# Designing a minibinder against release factor glutamine methyltransferase

The target is release factor glutamine methyltransferase from Pseudomonadota.

Target sequence: MKRINRVNIQQALHHANEQLGTSSPSPLLDAQILLSFVLHCNSAHLIAWPDKTLNEEQLSRYLLLVKQRNRGHPVAHLTGTKEFWSLDFFVDNSTLIPRPETETLIEFTLDNFSENKRLKLLDMGTGSGAIAISIASERAEWEIIACDISEQALVLANKNSLFHQTKNISLINSDWFSNIKDNNFDIIISNPPYIETDDPHLSQGDVRFEPASALTAGETGMDDIEQLCSQAKGYLTKGGTLIIEHGYNQKQKVFDCFTKNSFEKIEQKQDLSGHVRMTVGKRKL

Starting binder sequence: MSKEKRKHKIAVAARAIKRVQNKLVDLIFELRFSGDKEDAEIAAELFEVEKELDKVKKFLESLLEQ

Computed backbone of the complex, before any changes:
Amino acid sequence: MKRINRVNIQQALHHANEQLGTSSPSPLLDAQILLSFVLHCNSAHLIAWPDKTLNEEQLSRYLLLVKQRNRGHPVAHLTGTKEFWSLDFFVDNSTLIPRPETETLIEFTLDNFSENKRLKLLDMGTGSGAIAISIASERAEWEIIACDISEQALVLANKNSLFHQTKNISLINSDWFSNIKDNNFDIIISNPPYIETDDPHLSQGDVRFEPASALTAGETGMDDIEQLCSQAKGYLTKGGTLIIEHGYNQKQKVFDCFTKNSFEKIEQKQDLSGHVRMTVGKRKL
Amino acid sequence: MSKEKRKHKIAVAARAIKRVQNKLVDLIFELRFSGDKEDAEIAAELFEVEKELDKVKKFLESLLEQ
Repeated sequence: MKRINRVNIQQALHHANEQLGTSSPSPLLDAQILLSFVLHCNSAHLIAWPDKTLNEEQLSRYLLLVKQRNRGHPVAHLTGTKEFWSLDFFVDNSTLIPRPETETLIEFTLDNFSENKRLKLLDMGTGSGAIAISIASERAEWEIIACDISEQALVLANKNSLFHQTKNISLINSDWFSNIKDNNFDIIISNPPYIETDDPHLSQGDVRFEPASALTAGETGMDDIEQLCSQAKGYLTKGGTLIIEHGYNQKQKVFDCFTKNSFEKIEQKQDLSGHVRMTVGKRKL
Repeated sequence: MSKEKRKHKIAVAARAIKRVQNKLVDLIFELRFSGDKEDAEIAAELFEVEKELDKVKKFLESLLEQ
């Protein structure tokens, strides 16, 4: 390849799209994120200025990031951030990288609970703070408690909360409900670990670079969901709502778990891909 | 309406537009890279729509600076 010719935005995108075609499920998306990162611009800039050239430093940084992505490093670890709910979240290897399907939990919450009421919400296993901060940014008058067993996760969640100037979040170190003193939550929401310990996908793709404790929940993948279902009623108001994300292949097991624990009006919701991703239930009045 | 409530609602509206813009940009890229002439024409039209959404978003953001 002739090095001295300047590479423009269109050529840089095309190169990475081809290079990542076998190593990434989303080569073009990866390319645009990495290039936007190097150029300190948004994706619309890439569309508007396809003929704009990269300087030598920009090209060198971009090609290095593409090479690292080709080796399997998550894009979000390479840039240090992940966009979730149109907010940028700092991420590192101490937490789960926010997943697009988890936005379904945010949408359901905002669609079903009015901003005109001052609700109390508990985010169990907050990780980077993605759920708590996204809801807080939309519901400034709500009281939000976000907890995690990992002090490292809470440091990251605090950084993200400060960055987005959310003032209605309290962070608590807790092993599930162990340090939760309030018992009057209107909403308990969680994206818990739900993968089986021996799932072969744990050694594949991006998940290799995330903490196993954020991914797995025992031999069946149900340990944490079962604990949430069994304990949550003691912390919800009457009529309060439990919202849990789970795997698409767990819809029946989670439904049964809610039923066994006497939750009512149980609903299951699909993500944008049409997969059942969350289960919602209400504590009896 | 209080000034604080108004600013909150404007901020929420601006973020909602940004979410639509992000989805639209992803679609525009997929269409441009498909290799199909009709897809490229659709992508060009969608980009004009994205530019108009950006103007609305920026207007809303400017109201937050007051």

All structures and binding outcomes here are computed predictions, not measurements.

## The binder's two helices

The first mutant carries F29L, in helix 1 of the 66-residue binder. The starting design has no reliable placement on the target, so F29 has no assignable contacts. Predicted binding is about the same. With a smaller hydrophobic side chain replacing the ring, the placement remains uncertain, and the starting design stays the parent sequence, the best so far and the basis for the next mutant.

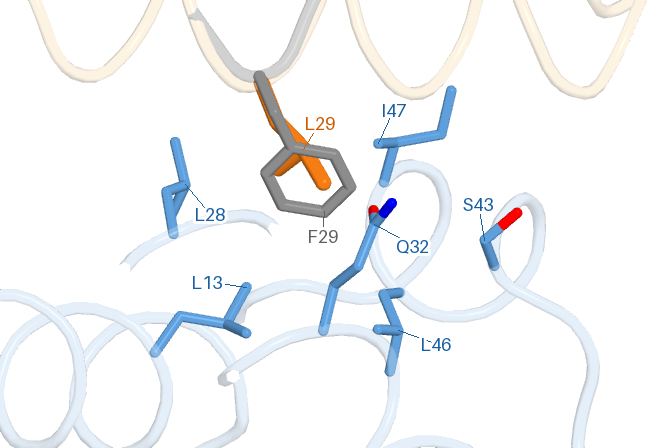
Binder mutation F29L, with the old side chain in gray, the new one in orange, and target residues L13, L28, Q32, S43, L46 and I47 in blue. Throughout, dashed lines are the polar contacts of just the one model drawn; the description keeps to bonds found in a majority of the models.

H8E/R15L/R19F/E50I puts an acid near the start of helix 1 and makes three charged positions hydrophobic, two in helix 1 and one in helix 2. The old residues have no known partners. This combination is predicted to diminish binding. The mutant also lacks a dependable pose, so contacts cannot explain the loss.

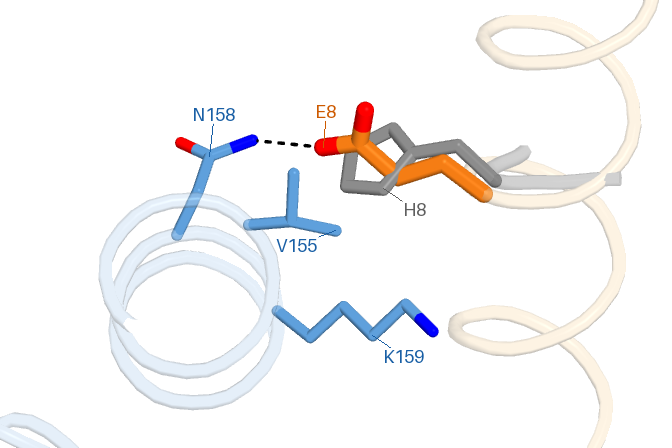
H8E with target V155, N158 and K159, the old binder overlaid on the new pose.

R19V/E50L replaces two of those charged residues, whose contacts are still undefined, with aliphatic ones. Predicted binding is weaker. Exposed hydrophobic groups can be costly when nothing buries them, but without a trustworthy complex this is speculation.

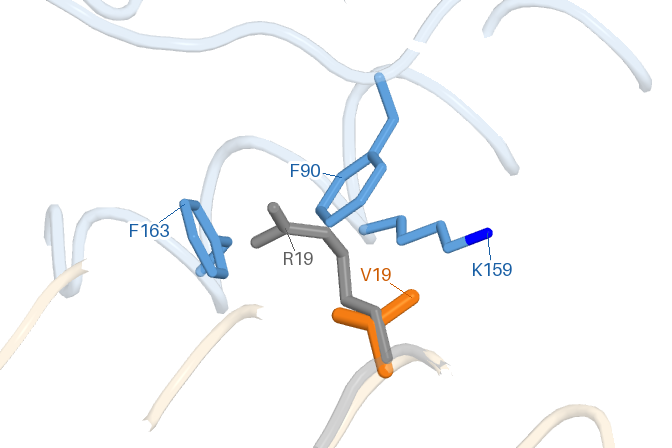
R19V with target F90, K159 and F163, the old binder superimposed on the new pose.

R15Y exchanges a flexible, positive side chain in helix 1, again with no established partner, for an aromatic one. The mutant is inferior by the score. Its position on the target is too uncertain to suggest why.

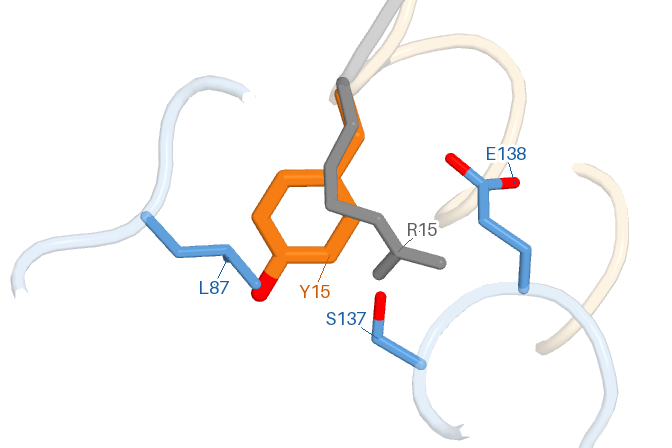
R15Y shown with target L87, S137 and E138.

R32K keeps the positive charge late in helix 1, where the arginine's surroundings are unresolved. Predicted binding is essentially unchanged, as might be expected of so conservative a swap. No clear pose emerges, and the mutation is set aside.

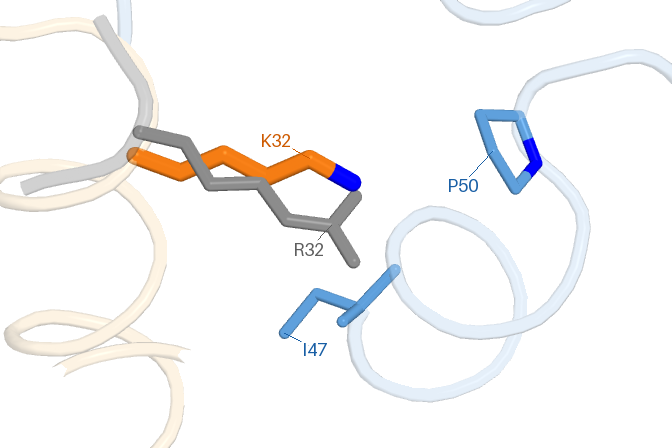
R32K shown with target I47 and P50.

## Along the face of helix 1

N22I/I28V turns a polar amide into a branched hydrophobic group and trims a methyl group from position 28. Neither old residue has a defined contact. The pair is predicted to boost binding and becomes the parent sequence.

The binder now has a credible pose, with its I22 against target E83 and S86 and its V28 against target I47. Isoleucine may cover the carbon atoms of those polar residues better than asparagine, while valine may fit comfortably beside a hydrophobic neighbour. Neither mutation is tested alone, so the gain belongs to the pair.

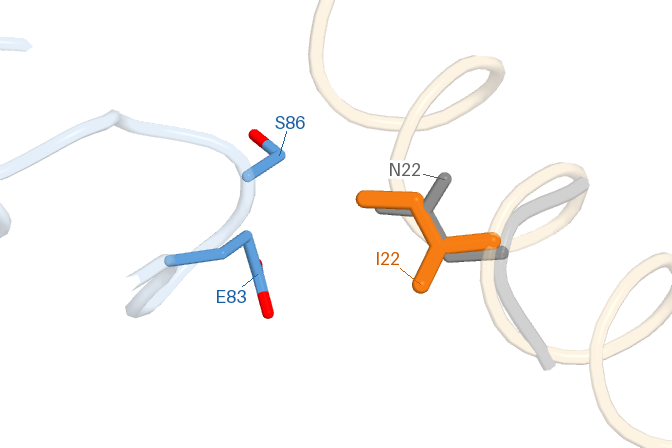
N22I shown with target E83 and S86.

R15Q alters a binder arginine that now hydrogen-bonds to the backbone of target S137. Predicted binding is weaker, and the pose becomes uncertain again. In this parent sequence, the shorter, neutral glutamine may be unable to replace a contact that helps position helix 1.

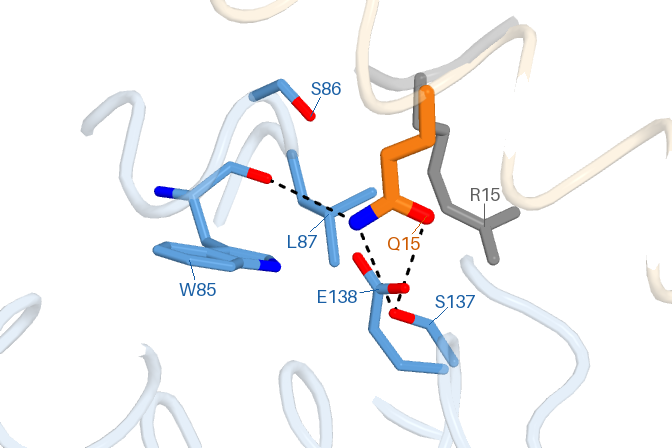
R15Q shown with target W85, S86, L87, S137 and E138.

D26Y/F33L changes two contacting residues: binder D26 hydrogen-bonds to target Q32, and binder F33 rests on target L13 and L28. By the score, the mutant is inferior. It can no longer be placed reliably. Tyrosine could crowd a polar site, or leucine could cover the hydrophobic patch less fully, and the two effects cannot be separated.

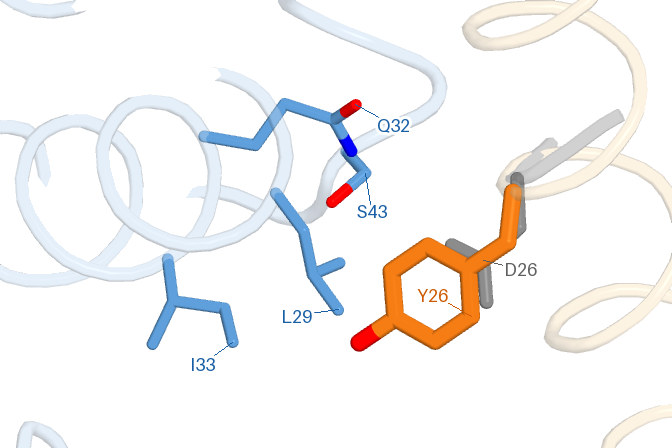
D26Y shown with target L29, Q32, I33 and S43.

## Helix 2 and the target surface around A44 and I47

In R32K/E50Y, the old arginine has no persistent target contact, and the helix 2 glutamate only grazes target A44. Predicted binding is stronger, and both mutations enter the parent sequence.

Binder Y50 now packs against target A44, while binder K32 just brushes target I47 and P50. An aromatic ring plausibly covers alanine's methyl group better than a carboxylate does. That points toward the tyrosine, though the earlier neutral result for R32K comes from a different parent sequence and cannot settle the matter.

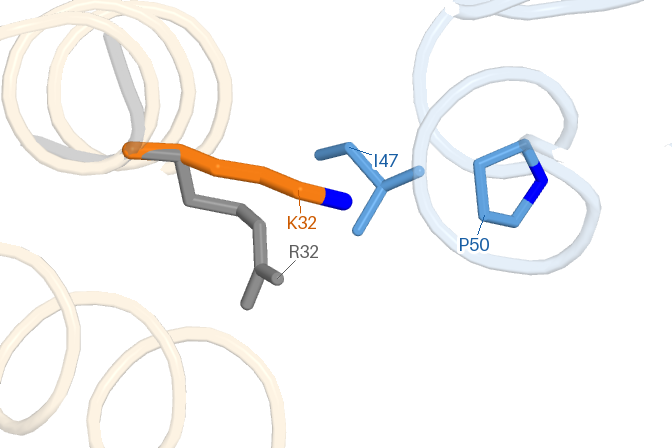
R32K, from R32K/E50Y, shown with target I47 and P50.

D54E lengthens an acidic helix 2 residue that makes no lasting contact with the target. Predicted binding stays about level, so the parent sequence stands. The glutamate finds no partner either, which probably explains the indifference.

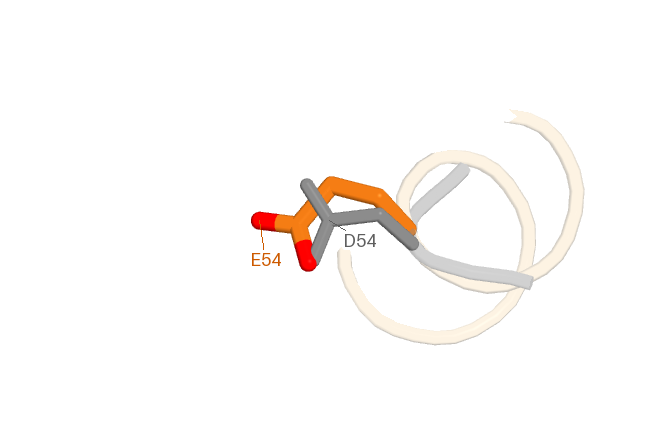
D54E, with no target residue close enough to be drawn.

V28I/E30D/F47W/Y50E spans both helices. Beforehand, binder V28 meets target I47, binder E30 skims target L28, binder F47 covers target A44, I47 and A48, and binder Y50 lies on target A44. Together the mutations are predicted to diminish binding.

Binder I28, D30 and W47 keep their predecessors' partners, and binder H8 gains packing against target A140, but binder E50 loses hold of the target. Losing the tyrosine's packing is a likely contributor, although the bulkier residues at 28 and 47 could also fit less well.

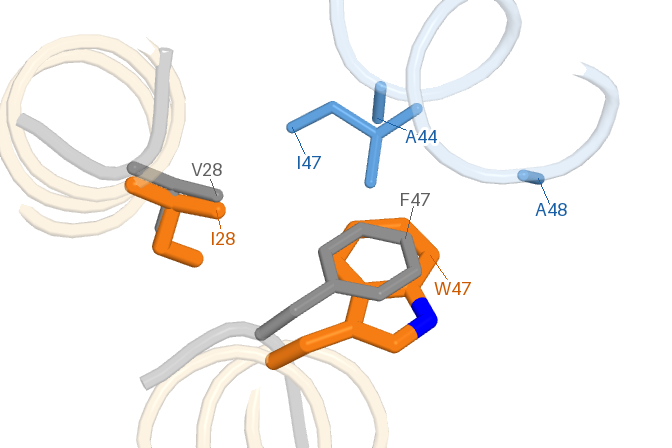
F47W and V28I shown with target A44, I47 and A48.

## Helix 1 beside target L28, S86 and E138

E30P places a proline late in helix 1, where the glutamate makes only glancing contact with target L28. The mutant is superior by the score and becomes the parent sequence.

The proline's own contact with target L28 is equally slight, but the interface shifts around it. Binder V25 moves from target S43 to I47, binder F33 trades target L28 for Q10, and binder H8 picks up target A140. Binder D26 loses its hydrogen bond to target Q32. Proline lacks a backbone amide hydrogen and usually disrupts helices, so it may bend this one near its end and let it sit differently.

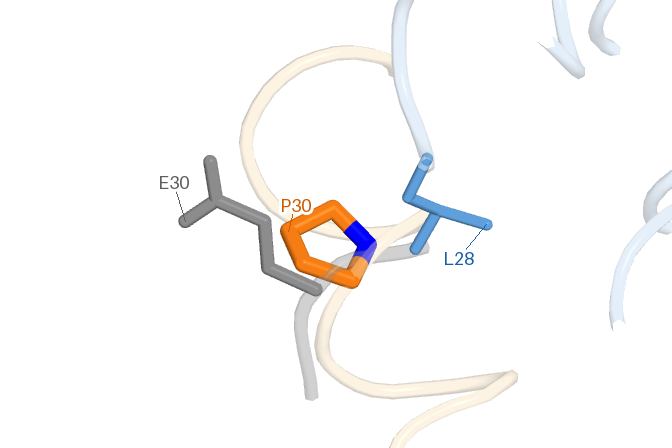
E30P shown with target L28.

R19F/K23R alters the middle of helix 1. Binder R19 lies against target W85 and S86 and forms a salt bridge with target E138, while binder K23 scarcely reaches target E103 and L272. Predicted binding is weaker.

Binder F19 packs against target W85, S86 and E103, and new salt bridges join binder R23 to target E103 and binder R15 to target E138. However, the bridge from position 19 is gone, binder H8 leaves target A140, and binder V12 leaves target E138. The new charge pairs apparently fail to offset these losses. Arginine may suit position 19 because it supplies both packing and charge.

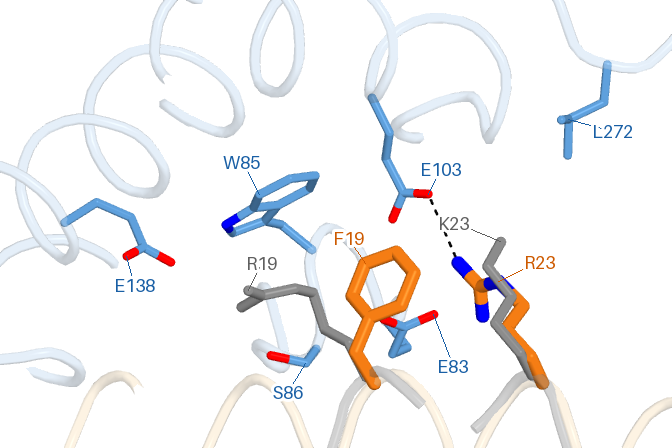
R19F and K23R shown with target E83, W85, S86, E103, E138 and L272.

A13I/R15Q/D54E/V56A makes two changes in each helix. Of the old residues, only R15 steadily engages the target, lying against S137 and hydrogen-bonding to its backbone. The combination is predicted to boost binding, and all four mutations are kept.

Binder Q15 now sits against target S86, hydrogen-bonding to its side chain and backbone, and binder F33 gains target P50. Binder I13, E54 and A56 make no consistent target contact. Glutamine's amide suits serine, yet R15Q alone was unfavorable in an earlier parent sequence and D54E alone was neutral. Glutamine's value therefore seems to depend on context, perhaps on helix positioning set by the accompanying or previously adopted mutations.

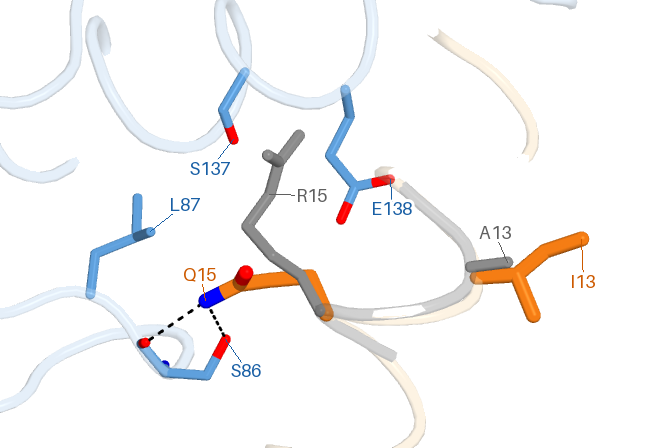
R15Q and A13I shown with target S86, L87, S137 and E138.

## The whole interface

This last mutant is the best design overall, carrying A13I/R15Q/N22I/I28V/E30P/R32K/E50Y/D54E/V56A. Its predicted binding is far stronger than the starting design's, and its interface is modelled with confidence.

Final binder sequence: MSKEKRKHKIAVIAQAIKRVQIKLVDLVFPLKFSGDKEDAEIAAELFEVYKELEKAKKFLESLLEQ

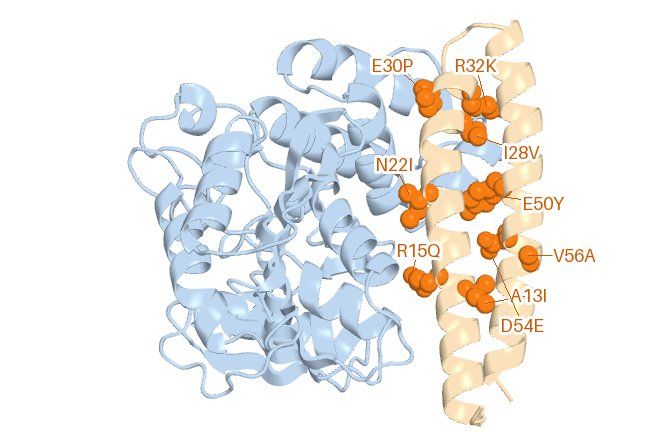
The final complex, with the target in pale blue, the binder in pale orange and side chains that differ from the start as orange spheres.

The predictions favor a hydrophobic cluster around target A44 and I47. Binder V25 and V28 supply small branched side chains, and binder F47 and Y50 add aromatic rings. Binder F29 spans target L13, L28, Q32, S43, L46 and I47, while binder F33 extends the cover to target Q10, L13 and P50.

Toward the start of helix 1, the favored chemistry becomes more polar. Beyond binder I22, which lies on target E83 and S86, binder Q15 and K18 hydrogen-bond to target S86. Positive binder residues R19 and K9 pair with target E138 and E115, respectively. Binder V12 packs against target E138, and binder H8 bonds to that residue's backbone while resting on target A140.

Changes to avoid, each seen only alongside other mutations, include making binder R19 hydrophobic, returning Y50 to an acid, and enlarging D26 while shrinking F33. Conservative swaps at binder positions 32 and 54 do little alone. Proline at position 30 and glutamine at position 15 belong to the favored design, but each is worth checking afresh in a different sequence.